# Nanobody mutations against a Terrabacteria group transcriptional repressor

Target, a transcriptional repressor from the Terrabacteria group: MRNSIQRNLVYDIIQVSCDHPTADMVYLRAKQTMPKISLGTVYRNLNELVELGKILRINVPGDSDRFDKMLVKHSHFFCEKCKSILDINEINLNDVVNEIEINNNIKILSNQISLYGICSKCQEKK

Starting nanobody, numbered sequentially along the chain: EVQLVESGGGLVQAGGSLRLSCAASGFTVSEGIMTWYRQAPGKEREWVAAILRNGETGYADSVKGRFTISRDNSKNTVYLQMNSLKPEDTAVYYCNVLISVNPGPALSYWGQGTQVTVSS

Structure prediction before any mutation:
Amino acid sequence: MRNSIQRNLVYDIIQVSCDHPTADMVYLRAKQTMPKISLGTVYRNLNELVELGKILRINVPGDSDRFDKMLVKHSHFFCEKCKSILDINEINLNDVVNEIEINNNIKILSNQISLYGICSKCQEKK
Amino acid sequence: EVQLVESGGGLVQAGGSLRLSCAASGFTVSEGIMTWYRQAPGKEREWVAAILRNGETGYADSVKGRFTISRDNSKNTVYLQMNSLKPEDTAVYYCNVLISVNPGPALSYWGQGTQVTVSS
């Protein structure tokens, strides 16, 4: 059992997951495939994969970080009720960014949008 | 619906060979993390071999060099080639996949198992 297969297992768990897992969720899933893997190994491999640019870390204010397989720039929607995260891919901010640059005499090099609200499932109460 | 069906088990003499098959439906075998486990009566389930999405494989020390996990994407099937079988290899062999189907958490799915018996 070498570090490379354990790192590739951690990577594959991110790739097969559609729920933006925390490190603890990755650990529990990794143990189902390789029962002797340690939590420390999972944390180290997640950090390394983020540093290599192979996965994305999502900072969640007041909660554990999540990990995202999608490297293409996108936004996240956070449901306040069920805590699910949805990917939002079709936000075009070019006009808004241009207006901010002009009005404030600045050059914006990057941006990130986090959206918080109530998902469709949580809105369907009744 | 994710389903796994193991086959190829049976009775074999020590030193012999068997090839187990795990036929998958409801997903493509290259999309999940595929694992073989085994369980002898009265013992804990033991990890045997895994094949990752990129085709990389790993083995338990007790079977390394004797067992080979592989997959055939055209048949949507994972195999476990078992050579130089020993009485200690006697167990029910289970196929497992870790995968997320539709939005949701990645879950483990298990087959029913196939019995392998190695006589001395």

All structures and binding outcomes described here were predicted computationally, not measured.

## N102G

Predicted binding was unchanged by N102G in CDR3. Asparagine and glycine both only grazed target C18, so the amide probably contributed little. Binder S100 gained a hydrogen bond to the target V16 backbone, but the starting sequence remained the working design.

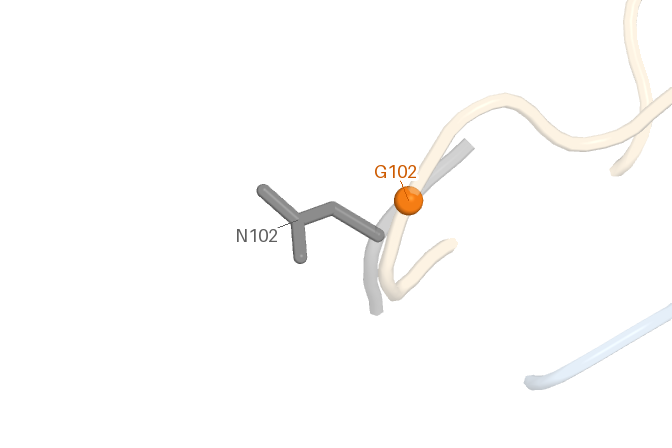
N102G is shown with no target residue near enough to draw; in close-ups, old side chains are gray, new ones orange and target residues blue. Throughout, dashed lines are the polar contacts of just the one model drawn; the text counts only contacts that most of the models share.

## I33D/L52V

The candidate I33D/L52V was expected to reduce affinity greatly and was discarded. In CDR1, I33 had rested against target L9, D12, I13 and V16, while L52 in CDR2 met target N8 and L9. The candidate could not be placed reliably. A carboxylate among hydrophobic residues and beside D12 was plausibly unfavorable, although the shorter valine may also have mattered.

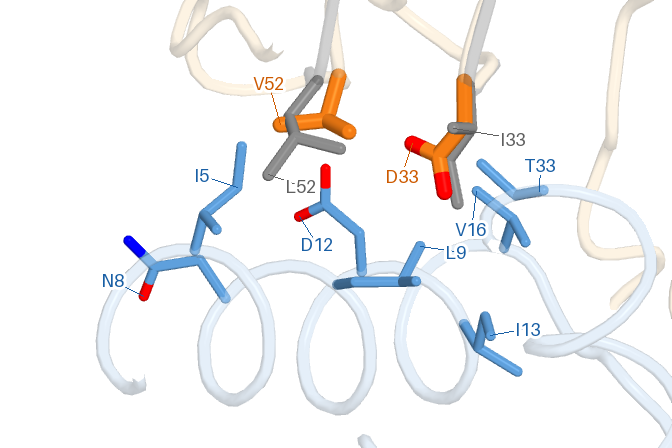
I33D/L52V is overlaid on the earlier pose, with target N8, L9, D12, I13 and V16.

## T35P/L52D

Predicted binding fell sharply with T35P/L52D, which was not kept. Binder T35 in CDR1 had only brushed target T33, and no dependable complex emerged for the candidate. Proline could have disturbed the nanobody's strand, or aspartate could have spoiled the nonpolar contact with target L9; the effects were not separated.

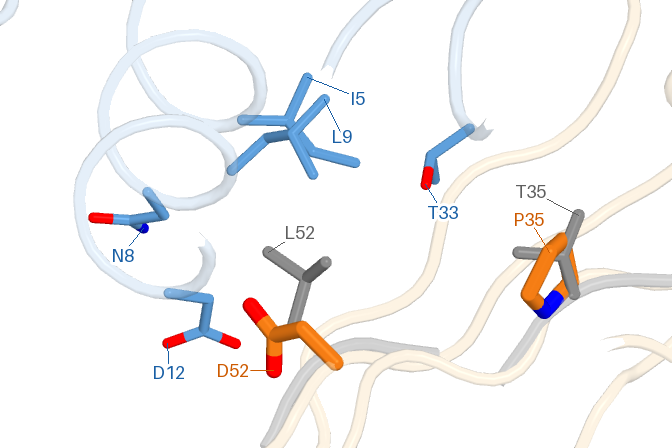
T35P/L52D is superimposed on the earlier pose, near target N8, L9 and T33.

## I99L

The CDR3 mutation I99L left predicted binding about the same and was not adopted. Either isomer made only marginal contact with target V16, which may explain why the branching mattered little.

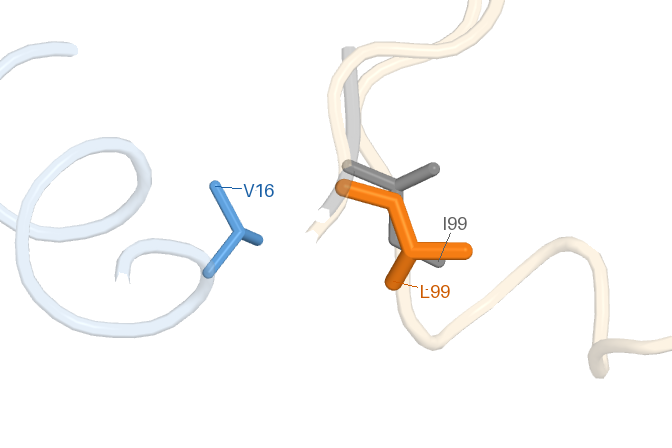
I99L is shown beside target V16.

## I33Y/P105T

Combining I33Y with P105T was expected to reduce affinity substantially, and the working design stood. Binder I33 had lain closely against the target's L9–V16 helix, whereas P105 in CDR3 had only skimmed target D19 and R29. No reliable pose was obtained. Crowding by tyrosine was a plausible cause, though this candidate alone could not establish it.

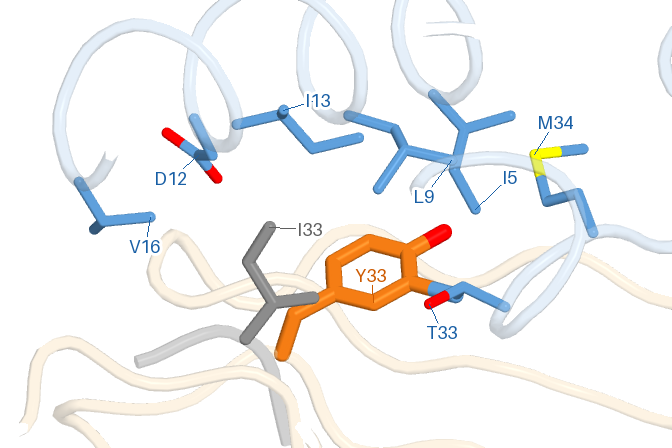
I33Y is shown among target L9, D12, I13 and V16.

## L98D

With L98D in CDR3, predicted binding was greatly reduced, and the mutation was rejected. Leucine had contacted target I13 and R29; with aspartate, the binding mode became uncertain. Although a carboxylate can pair with arginine, the result suggested that this site needed nonpolar bulk more than a complementary charge.

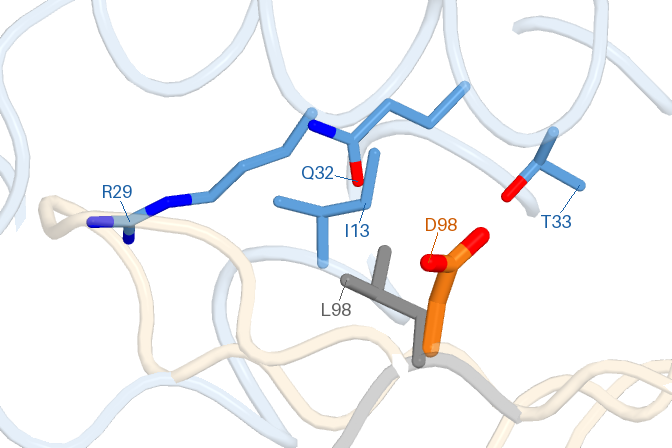
L98D is overlaid on the earlier pose, with target I13, R29, Q32 and T33.

## I33L

Predicted binding was improved by I33L, which entered the working design. Leucine kept contact with target D12 and I13 but gave up L9 and V16. Elsewhere, binder L52 reached target M34, and salt bridges formed from binder R53 to target D12 and from framework D61 to target K36. Binder R53 lost target V16, and binder L98 lost target I13. Moving the branch point away from the backbone preserved hydrophobicity and may have let the whole interface settle more favorably.

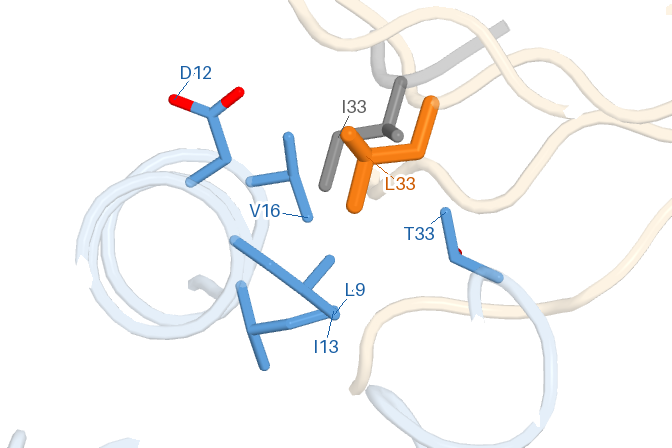
I33L is shown with target L9, D12, I13, V16 and T33.

## L52G

L52G was expected to reduce affinity severely and was dropped. Leucine had covered target N8, L9 and M34, and the glycine candidate had no trustworthy placement. Removing the side chain probably left this largely nonpolar patch unfilled and may also have loosened CDR2.

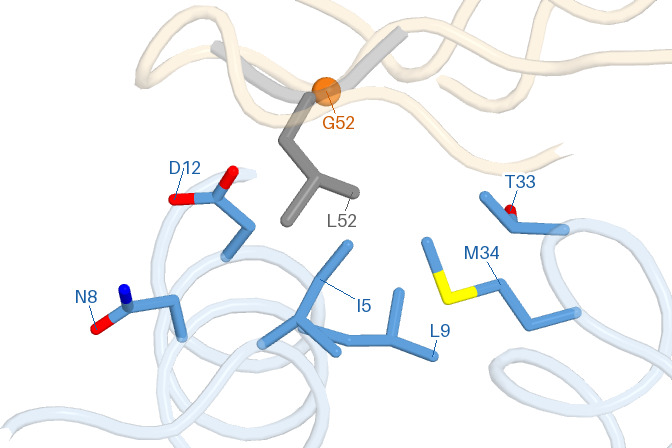
L52G is superimposed on the earlier pose, near target N8, L9 and M34.

## L52R/I99W

A large reduction in predicted binding followed L52R/I99W, so neither mutation was retained. No convincing complex was modelled. Arginine would have brought a long, charged side chain to target L9 and M34, consistent with a preference for leucine there. However, tryptophan added considerable bulk at a position peripheral to target V16 and could also have been responsible.

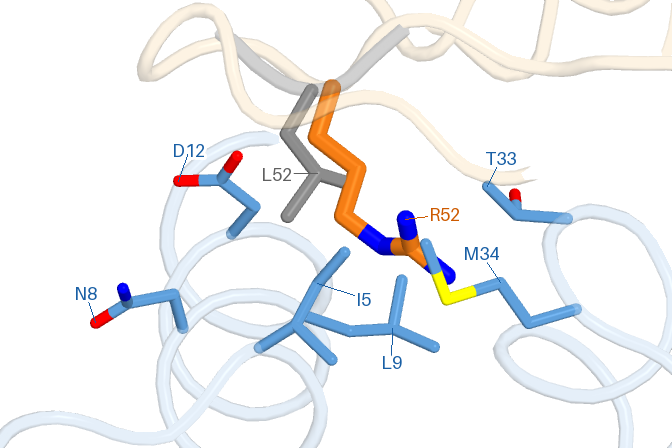
L52R is overlaid on the earlier pose, near target N8, L9 and M34.

## P105L

Predicted binding was reduced by P105L, and proline was kept. In the working design, P105 rested against target D19, whereas leucine made no persistent target contact. The larger residue, lacking proline's backbone constraint, may have suited this part of CDR3 less well.

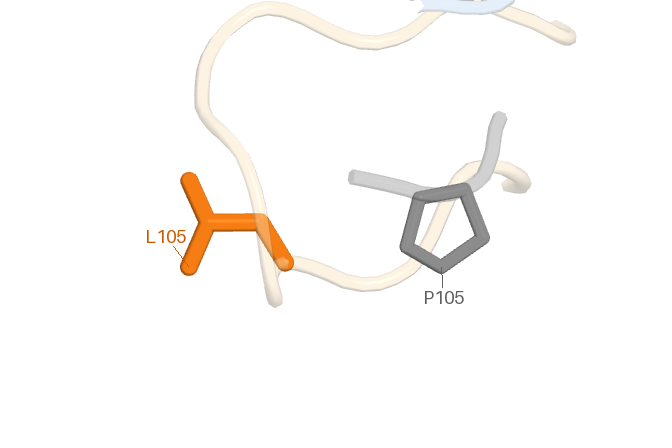
P105L is shown with the previous binder overlaid on the new pose and no target residue within drawing range.

## L33Y/P105Y

The candidate L33Y/P105Y was expected to reduce affinity markedly and was set aside. Binder L33 had contacted target D12 and I13, and binder P105 had met target D19, but the candidate's pose was unresolved. As with I33Y/P105T, an aromatic ring may have been too large for the helix face, though the second mutation again confounded the comparison.

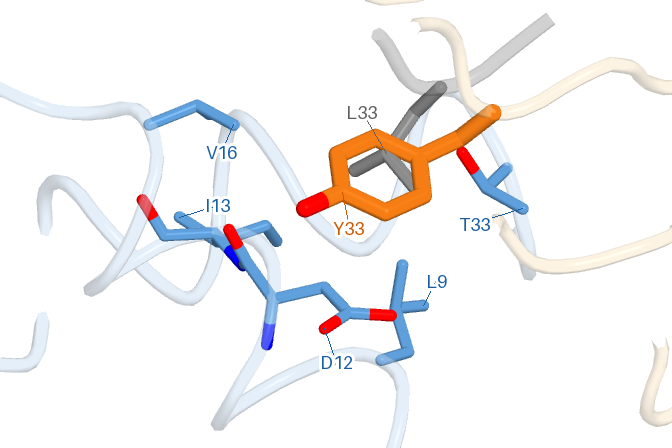
L33Y is shown among target L9, D12, I13, V16 and T33.

## P105T

On its own, P105T left predicted binding essentially unchanged and was not carried forward. Threonine lost the contact with target D19, which therefore appeared dispensable. This tolerance pointed to tyrosine as the main liability in I33Y/P105T, although that candidate had been compared with an earlier working design.

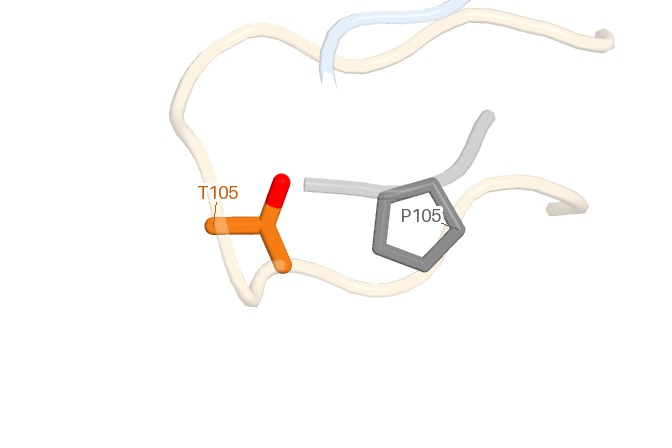
P105T is shown with the previous binder superimposed on the new pose and no target residue close enough to include.

## P105Y

P105Y alone was expected to reduce affinity and was not adopted. Tyrosine preserved the contact with target D19, so contacts did not explain the loss. Together with the leucine and threonine results, this suggested that position 105 preferred a compact residue. The reduction was smaller than for L33Y/P105Y, again implicating tyrosine at binder position 33.

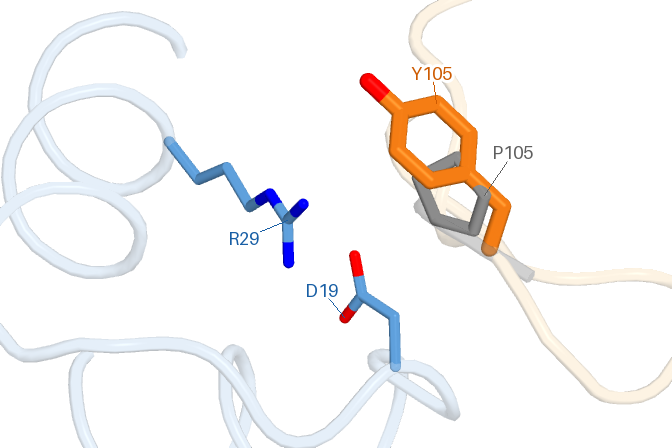
P105Y is shown with target D19 and R29.

## P103R/A106P

Predicted binding was improved with P103R/A106P, and both CDR3 mutations joined the working design. Position 103 remained at the fringe of target C18. Whereas A106 had contacted target V16, P106 also reached S17 and R29, and binder S100 lost its backbone-to-backbone hydrogen bond with V16. Proline may have added contact surface while stiffening the loop, but neither mutation was tested alone, so the gain belonged to the pair.

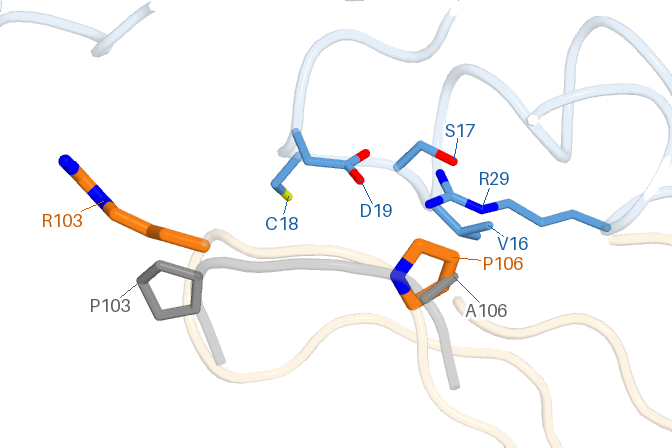
P103R/A106P is shown with target V16, S17, C18, D19 and R29.

## E56D

Shortening the CDR2 side chain with E56D made no appreciable difference to predicted binding, and glutamate stayed. Both residues lay against target I5 and hydrogen-bonded to target N8, suggesting that either length could serve.

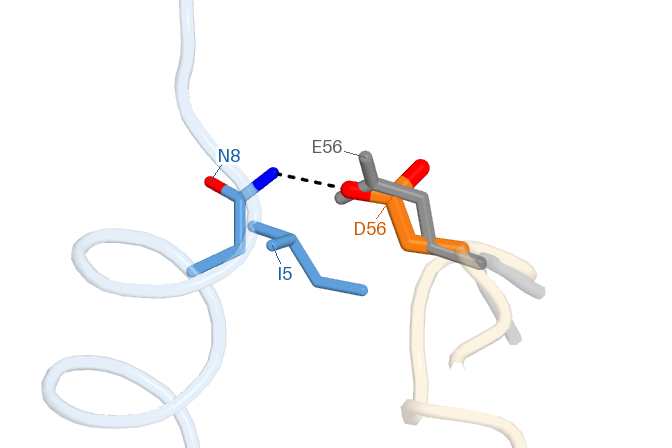
E56D is shown beside target I5 and N8.

## Final design and target preferences

The best design carried I33L/P103R/A106P. Its predicted binding was greatly improved over the start, and its interface was modelled with moderate confidence.

Final sequence: EVQLVESGGGLVQAGGSLRLSCAASGFTVSEGLMTWYRQAPGKEREWVAAILRNGETGYADSVKGRFTISRDNSKNTVYLQMNSLKPEDTAVYYCNVLISVNRGPPLSYWGQGTQVTVSS

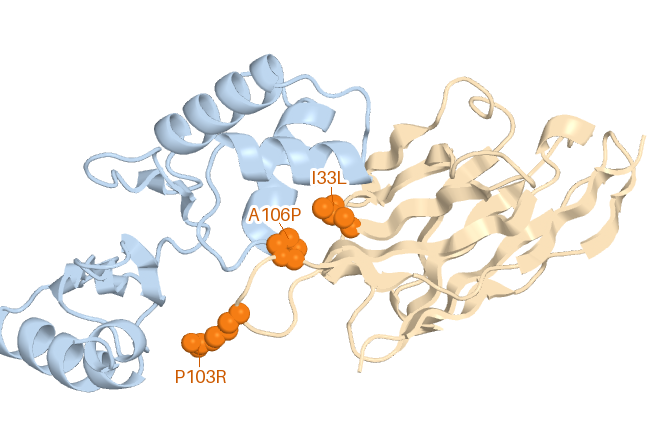
The final complex is shown with the target pale blue, the binder pale orange and the side chains that differ from the start as orange spheres.

The predictions favored aliphatic side chains against the target's helices: leucine at binder position 33 facing D12, I13 and T33, at 52 facing N8, L9 and M34, and at 98 facing R29.

Polar contacts surrounded this core, though most were never varied. Binder R53 and D61 formed salt bridges with target D12 and K36, respectively, and either acidic residue at binder position 56 hydrogen-bonded to target N8. Framework Y37 and W47 hydrogen-bonded to the backbones of target Q32 and T33, with W47 also covering M34 and P35. In CDR3, G104 made a backbone hydrogen bond with target C18, and the predictions favored proline or threonine at 105, along with the R103/P106 pair, whose proline met target V16, S17 and R29.

The predictions disfavored aspartate at binder position 98, glycine at 52, and leucine or tyrosine at 105. Charged residues at 33 or 52 and tyrosine at 33 also appeared best avoided, although that evidence came only from combined mutations.